An alanine near the end of a helix offers both its methyl group and its backbone to a nanobody at this site on UreE, a urease accessory protein from Alphaproteobacteria.

The target sequence is: MLMIARILGASDDPDLHARLHAHEHADTREWVTLSRADLARRRMRVASDRGTEIAIALPRDTPLFDGAVLHLDAARAIVVRMEAEEWLRLRPRDTDAALRIGYHAGNLHWRARFEGDDLLVALERPRATYLDRLAAFLADGDIRLIGTGGDDETKTPARAGGRA

The starting nanobody is: EVQLVESGGGLVQAGESLRLSCAASGSISSFNAVGWYRQPPGKQREGVAAIIGDDVTGYAESVKGRFAISKANAKNTVYLQMNSLRPEDTAVYYCKVTYGFREYWGQGTQVTVSS

Backbone model:
């Protein structure tokens, strides 16, 4: 159980940037995914996406926010992110396409989940930035976009709370 | 399945403009990608311009700043505005769409640019 009594700063803080970047590169940055309602709380017990158990007990005047750095040492960084509100749903043509798009999304460090045959990518940047990186897959017919006028049977995915 | 009909080709002089149209039988907003390709005399077909989804446009380096791709979803039509035409733009121009996992091509329209 990791105890958190203060926020170290924001993830975009210049003073923290190099250390956070090192953890991203080393795959040792962990996420605590919180809803908008959770951000109003000051006390909670949560788990990171890597299973680290965290007890948050912040002073009343210390708000949680998207990008709050909860922990940062040589072994790991733990950062708050808000639940994604929008997702891009990608359906691969076959197993080969699925492997290639999965590898591609992983290399780009996209927040992704799987639902049936589909890869879902959280839209944390403008939609166009994702489509630009998918252009060859879409133009070649390796994947299709679901829910953009061409597919009527796929439901919108449930909102991704903290994923395991 | 998807049928594409190009129009707007012809003979023009260098420096002039043409607008190509590609009418599609399906809803154009549902396509993964729509684009224009060209085949110059005696050469392989090459990409010219594309729209990926509704958001991203791309152009061949040789046409950047001179050509503009657009689409009118209500008309199920893709356009290629070609300005400042040069003799090396002479080619058969093809409309291509990707729908589902398949590519569909138009029959092509000839563009000839004289000096």
């Amino acid at each position: 159980m990791l105890m958190i009594a203060r926020i170290l700063g924001a993830s975009d803080d210049p003073d923290l940037h190099a250390r956070l970047h090192a953890h991203e590169h080393a795959d040792t940055r962990e996420w605590v995914t919180l809803s908008r309602a959770d951000l109003a709380r000051r006390r909670m017990r949560v788990a990171s996406d890597r299973g680290t158990e965290i007890a948050i007990a912040l002073p009343r005047d210390t708000p949680l926010f998207d990008g709050a750095v909860l922990h940062l040492d040589a072994a790991r960084a733990i950062v708050v992110r808000m639940e994604a509100e929008e997702w891009l749903r990608l359906r691969p043509r076959d197993t080969d396409a699925a492997l290639r798009i999965g590898y591609h999304a992983g290399n780009l460090h996209w927040r992704a989940r799987f639902e049936g045959d589909d890869l879902l990518v959280a839209l944390e940047r403008p939609r166009a930035t994702y489509l630009d990186r998918l252009a060859a897959f879409l133009a070649d017919g390796d994947i299709r976009l679901i829910g953009t006028g061409g597919d009527d049977e796929t439901k919108t995915p449930a909102r991704a709370g903290g994923r395991a | 399945e998807v049928q594409l009909v190009e129009s707007g080709g012809g003979l023009v002089q260098a420096g002039e403009s043409l607008r190509l149209s590609c009418a599609a039988s399906g809803s154009i907003s549902s396509f993964n990608a729509v684009g224009w390709y060209r085949q110059p005399p005696g050469k392989q077909r090459e990409g010219v311009a594309a729209i990926i989804g509704d958001d991203v446009t791309g152009y061949a380096e040789s046409v950047k700043g001179r050509f503009a791709i657009s689409k009118a979803n209500a008309k199920n039509t893709v356009y290629l505005q070609m300005n400042s035409l040069r003799p090396e733009d002479t080619a058969v121009y093809y409309c291509k769409v990707t729908y589902g996992f398949r590519e569909y091509w138009g029959q092509g329209t000839q563009v000839t640019v004289s000096s």

All structures and outcomes here are computed predictions, untested by experiment. Residues are numbered sequentially along each chain, not by an antibody scheme.

That alanine, target Ala139, meets binder Ala33 in CDR1 and Thr98 in CDR3. The binder's CDR2 lays Ile52, Asp55 and Val56 along the helical surface, while its Asn32 and Phe101 reach the neighboring strands. Each trial modifies the best design so far, called the reference.

Trial 1 changes binder Gly100 to Ile and Phe101 to Trp, both in CDR3. Here the replacements lower predicted binding. Phe101 originally lies across target residues 91 to 93 and 141 to 144, which Gly100 hardly reaches. The variant cannot be placed reliably; crowding is plausible, but neither replacement can be blamed alone.

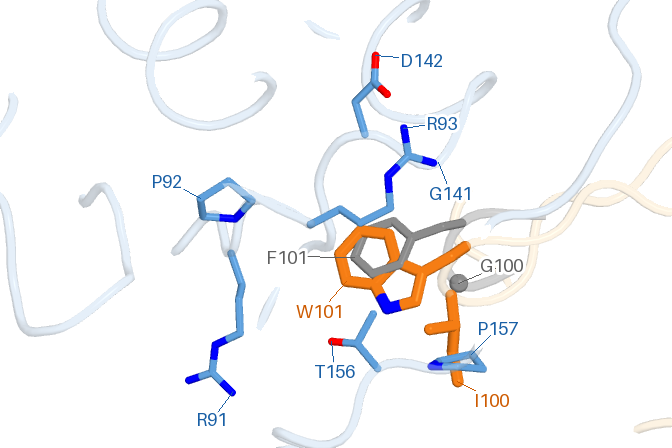
Gly100 to Ile and Phe101 to Trp near target Arg91, Pro92 and Arg93, with old side chains gray, new ones orange and target residues blue. Dashes in these pictures mark polar contacts in a single prediction; only those that persist from model to model count as bonds in the text.

In trial 2, with binder Asn32 to Asp and Phe101 to Tyr, the variant is predicted to associate more readily than the reference. The pose shifts, and Tyr101 keeps an aromatic ring against the target while adding a hydrogen bond to its Arg91 backbone. Position 32 moves its hydrogen bond from the backbone of target Ile143 to that of Leu145, and its new negative charge may suit nearby target Arg144. Both replacements carry forward.

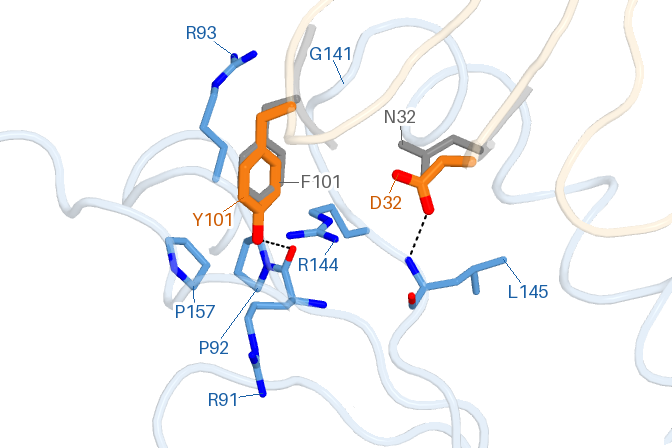
Asn32 to Asp and Phe101 to Tyr, with target Arg91, Arg144 and Leu145.

Trial 3 changes binder Tyr101 to Arg, and as a result much predicted affinity is lost. No dependable pose remains. Tyrosine rests among target Arg91, Arg93 and Arg144, where another positive charge is probably a poor substitute for a neutral ring.

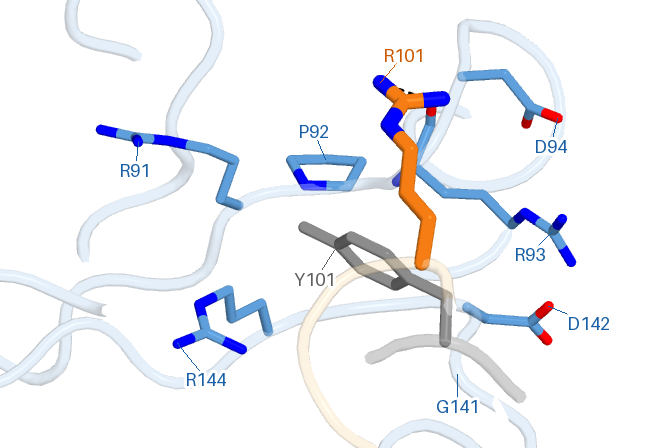
Tyr101 to Arg among target Arg91, Arg93 and Arg144.

In trial 4, swapping binder Tyr101 to Gly is expected to leave a far weaker binder. Glycine has no side chain to cover target Pro92 and Ile143 or reach the Arg91 backbone, and the pose becomes uncertain. Losing tyrosine is thus costly even without an added charge.

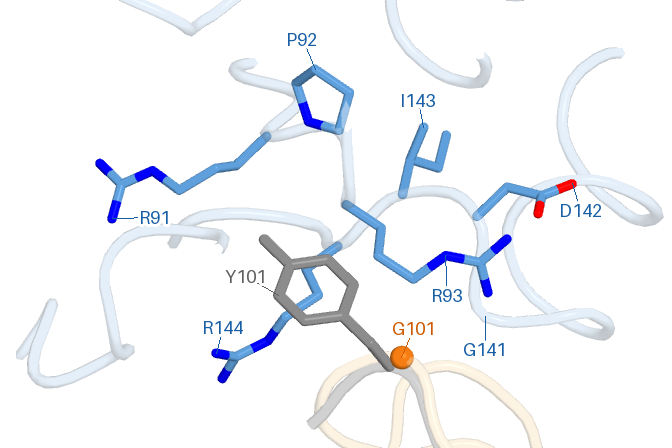
Tyr101 to Gly, overlaid on the reference pose, with target Arg91, Pro92 and Ile143.

Trial 5 changes binder Tyr101 to Asn, which sharply lowers predicted binding. Again the complex has no reliable arrangement. An amide can form hydrogen bonds but lacks tyrosine's reach and broad face, so the replacements so far suggest that this patch prefers a suitably sized aromatic ring.

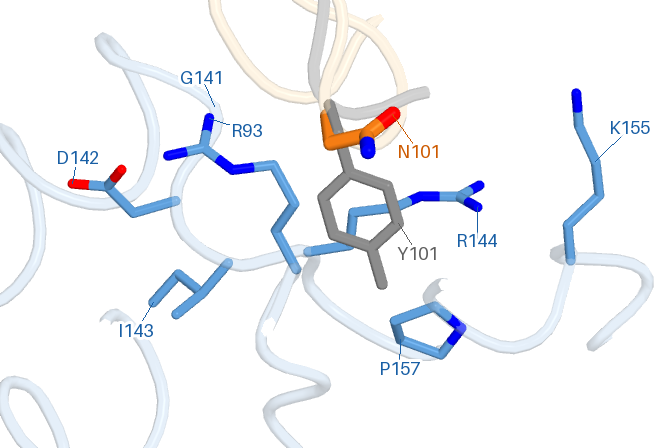
Tyr101 to Asn, overlaid on the reference pose, with target Arg93, Ile143 and Arg144.

In trial 6, the binder with Gly100 to Asn is predicted to associate more readily. Both residues only graze target Arg144, although binder Asp32 now meets target Leu138. Direct contacts do not explain the gain; asparagine may restrain a flexible loop. Asn100 joins the reference.

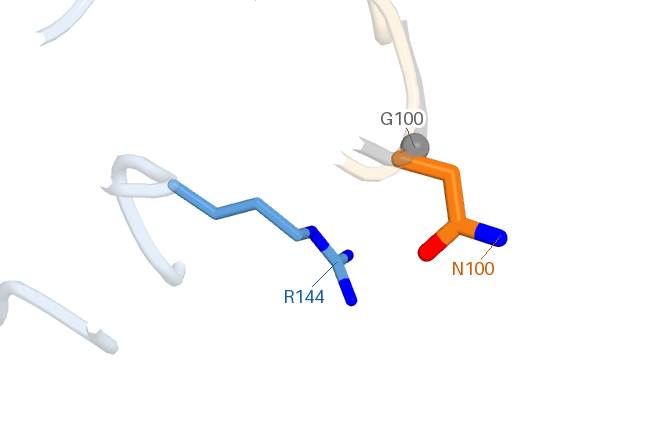
Gly100 to Asn beside target Arg144.

Trial 7 changes binder Ser30 to Thr and Phe31 to Leu, at a cost in predicted affinity. Neither CDR1 position holds a lasting contact with the target before or after, so any cause is presumably indirect, perhaps through loop shape.

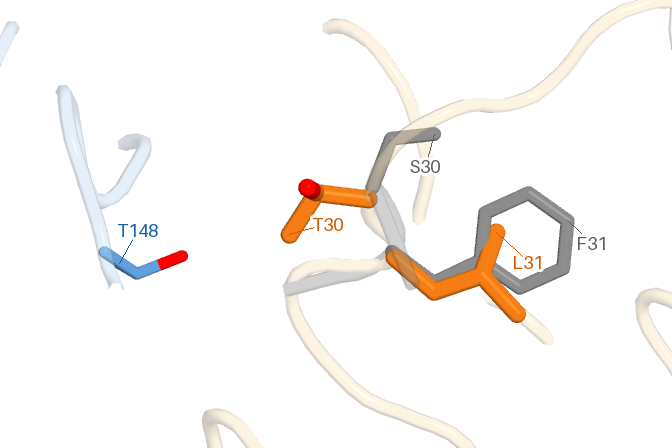
Ser30 to Thr and Phe31 to Leu, with target Thr148.

In trial 8, swapping binder Ala33 to Val and Tyr101 to Phe is expected to leave a weaker binder. Phenylalanine covers much the same surface but, lacking the hydroxyl, loses the hydrogen bond to target Arg91. Val33 reaches target Leu138, while binder Ile52 loses that contact and binder Thr98 no longer nestles against target Ala139. Either replacement could be responsible.

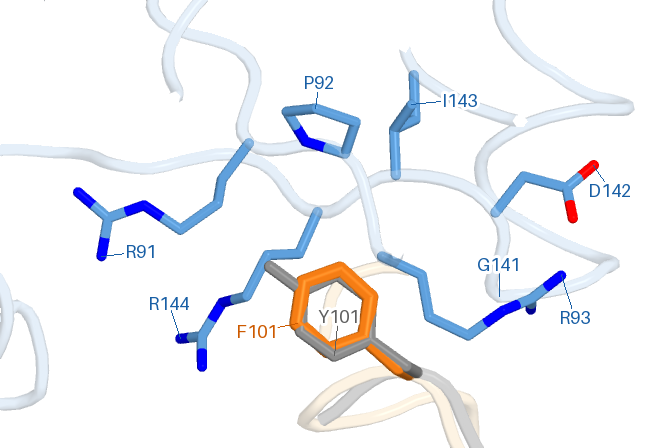
Tyr101 to Phe, with target Arg91, Pro92 and Arg144.

Trial 9 repeats binder Tyr101 to Arg, now beside Asn100. Here too the replacement greatly lowers predicted binding. The ring's contacts give way to an uncertain pose, so the altered neighbor does not rescue arginine.

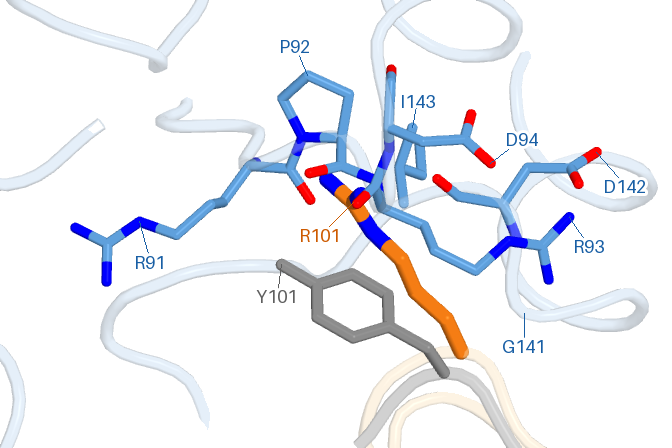
Tyr101 to Arg, overlaid on the reference pose, with target Arg91 and Arg93.

In trial 10, the binder with Gly58 to Lys in CDR2 is predicted to associate more readily. Where glycine makes no persistent contact, lysine extends against target Ala135 and forms a salt bridge with target Asp132. Its hydrocarbon stem and charged tip appear to match these neighbors on the helix, and Lys58 is retained.

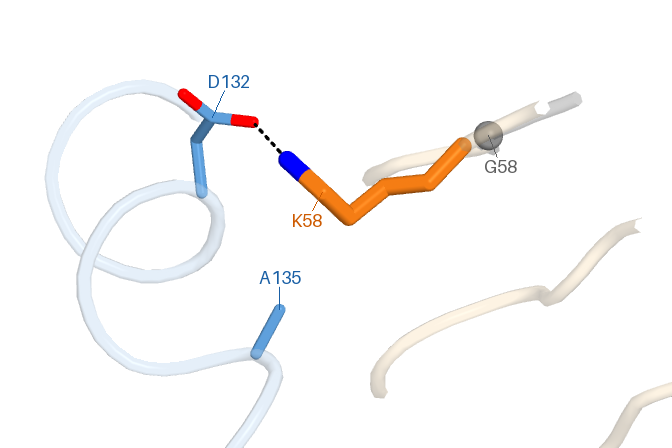
Gly58 to Lys, with target Asp132 and Ala135.

Trial 11 changes binder Ser30 to Gly, with little predicted affinity gained or lost. Neither residue engages the target steadily, which fits this indifference. The reference keeps serine.

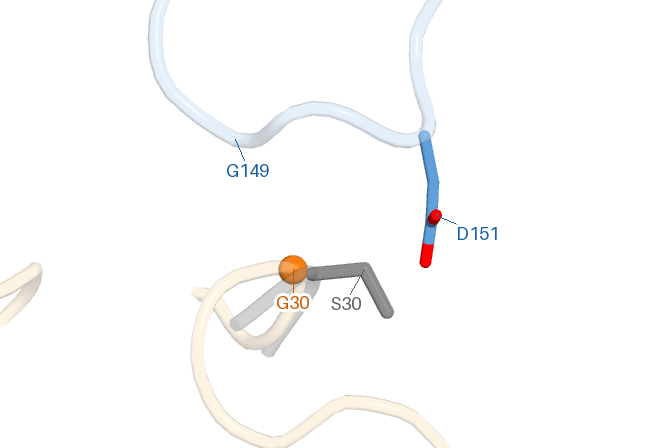
Ser30 to Gly, with target Gly149 and Asp151.

In trial 12, swapping binder Gly53 to Phe in CDR2 and Lys96 to Tyr in CDR3 is expected to leave a far weaker binder. In the reference, Gly53 skims target Leu145 and Lys96 hydrogen bonds to the backbone of target Ala139. The variant has no trustworthy pose, perhaps because the ring at 53 lacks room, the lysine's bond is lost, or both.

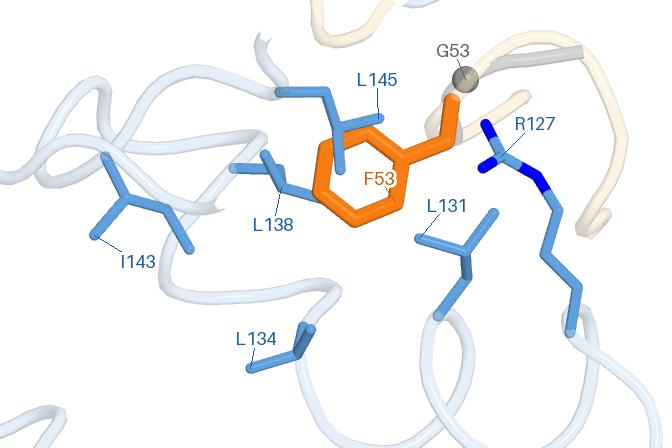
Gly53 to Phe, overlaid on the reference pose, with target Leu131, Leu138 and Leu145.

Trial 13 changes binder Thr98 to Trp, which lowers predicted binding severely. Threonine fits against target Ala139 and hydrogen bonds to its backbone, whereas tryptophan merely brushes it and Leu138. Binder Ala33 and Ile52 also lose their hold on the helix, suggesting that the large indole props the surfaces apart.

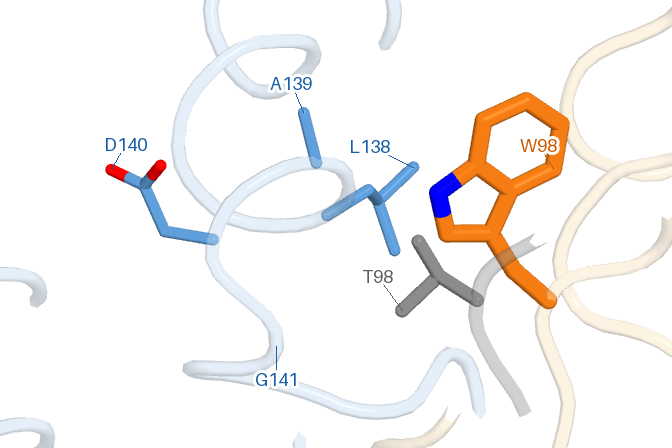
Thr98 to Trp, with target Leu138, Ala139 and Asp140.

In trial 14, with binder Ala33 to Ile and Glu103 to Arg, the variant is predicted to associate about as readily as the reference. Ile33 adds contact with target Leu138, and Arg103 in CDR3 rests against target Asp140, removing a meeting of like charges. However, the pose shifts and CDR2 contacts rearrange, with binder Val56 leaving target Asp132. Gains and losses may cancel, and neither replacement is kept.

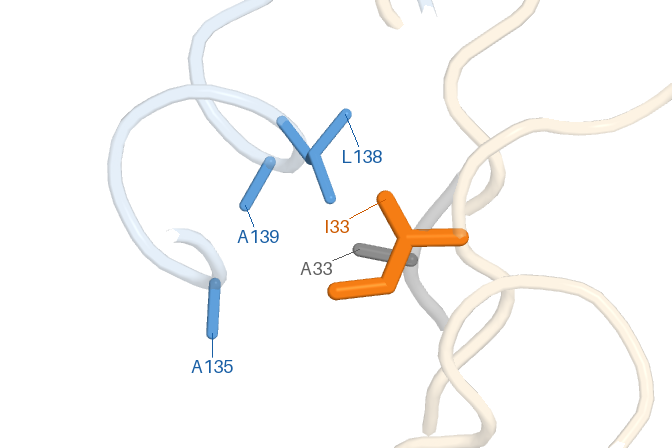
Ala33 to Ile, with target Ala135, Leu138 and Ala139.

Trial 15 changes binder Ala33 to Gly and Ile52 to Pro, and as a result predicted affinity falls steeply. The original side chains cover a nonpolar patch formed by target Ala135, Leu138 and Ala139, while the variant's placement is unresolved. Lost hydrophobic contact and altered backbone geometry are both plausible causes.

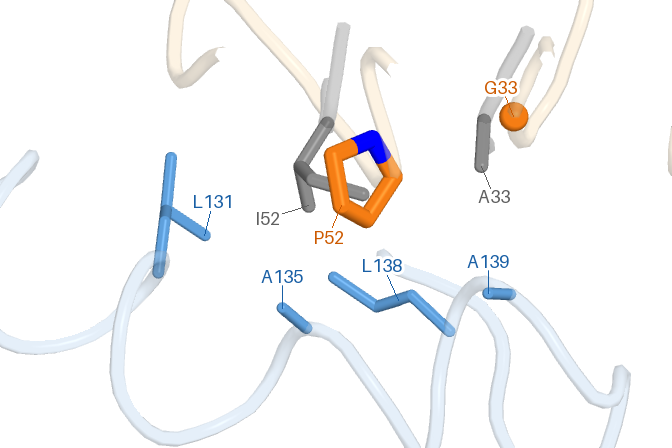
Ala33 to Gly and Ile52 to Pro, with target Ala135, Leu138 and Ala139.

In trial 16, swapping binder Asp32 to Trp and Asp55 to Thr is expected to leave a much weaker binder. Trp32 still touches target Leu138 and Arg144 but forfeits the hydrogen bond to Leu145. Thr55 loses the salt bridge to target Arg127 and scarcely reaches Leu131. The costs of these polar losses cannot be separated.

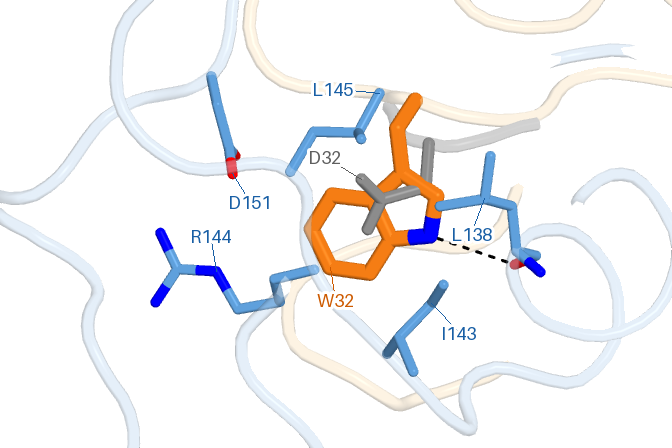
Asp32 to Trp, with target Leu138, Arg144 and Leu145.

Trial 17 changes binder Asp55 to Glu and Glu103 to Gln. Here the pair raises predicted binding. The longer Glu55 preserves the salt bridge to target Arg127, though it leaves Ala128. Neutral Gln103 settles against target Asp140 and hydrogen bonds to its backbone. Relief of repulsion is a likely contribution, although neither replacement is tested alone. Both enter the reference.

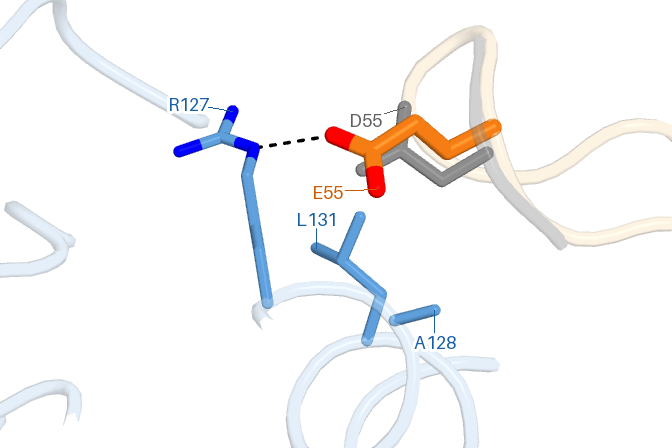
Asp55 to Glu, with target Arg127, Ala128 and Leu131.

In trial 18, with binder Ser30 to Gly and Phe31 to Val, the variant is predicted to associate about as readily as the reference. Both positions remain without sustained target contact, so contacts do not explain why this pair is tolerated while threonine and leucine are not. The reference stands.

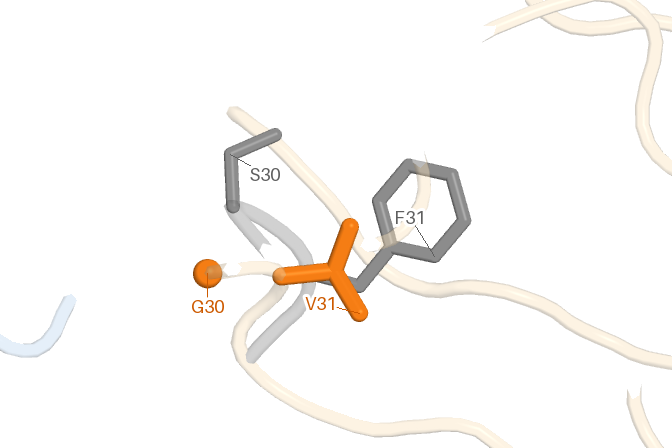
Ser30 to Gly and Phe31 to Val, with no target residue near enough to draw.

The best design overall carries Asn32 to Asp, Asp55 to Glu, Gly58 to Lys, Gly100 to Asn, Phe101 to Tyr and Glu103 to Gln. It is predicted to bind far better than the starting nanobody, through a confidently modelled interface.

Its sequence is: EVQLVESGGGLVQAGESLRLSCAASGSISSFDAVGWYRQPPGKQREGVAAIIGDEVTKYAESVKGRFAISKANAKNTVYLQMNSLRPEDTAVYYCKVTYNYRQYWGQGTQVTVSS

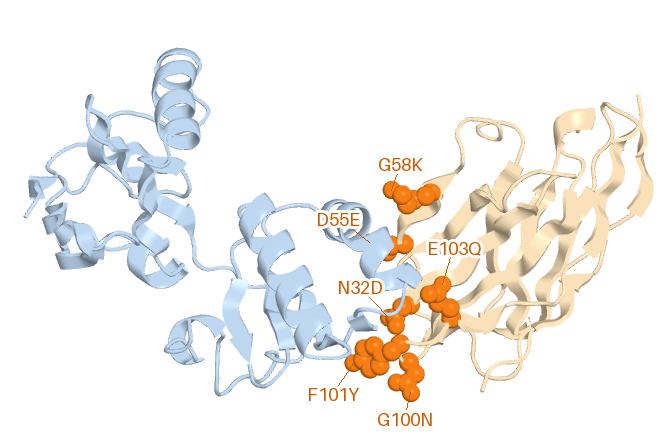
The final complex, with the target pale blue, the binder pale orange and side chains that differ from the start as orange spheres.

Against this target, the predictions favor tyrosine at binder position 101, laying a ring among the target's arginines and bonding to its Arg91 backbone. Along the helix they favor complementary charges, an acid at 55 for target Arg127 and lysine at 58 for target Asp132, beside nonpolar contacts from binder Ala33, Ile52 and Val56. They also favor polar partners for the target's backbone: binder Asp32 for Leu145, binder Lys96 and compact Thr98 for Ala139, and neutral binder Gln103 for Asp140. Asparagine at binder position 100 appears to help indirectly.

The clearest things to avoid in the binder are arginine, glycine or asparagine at 101 and tryptophan at 98. Paired replacements warn, less specifically, against large rings at 32, 53 and 96, proline at 52 and loss of the acid at 55.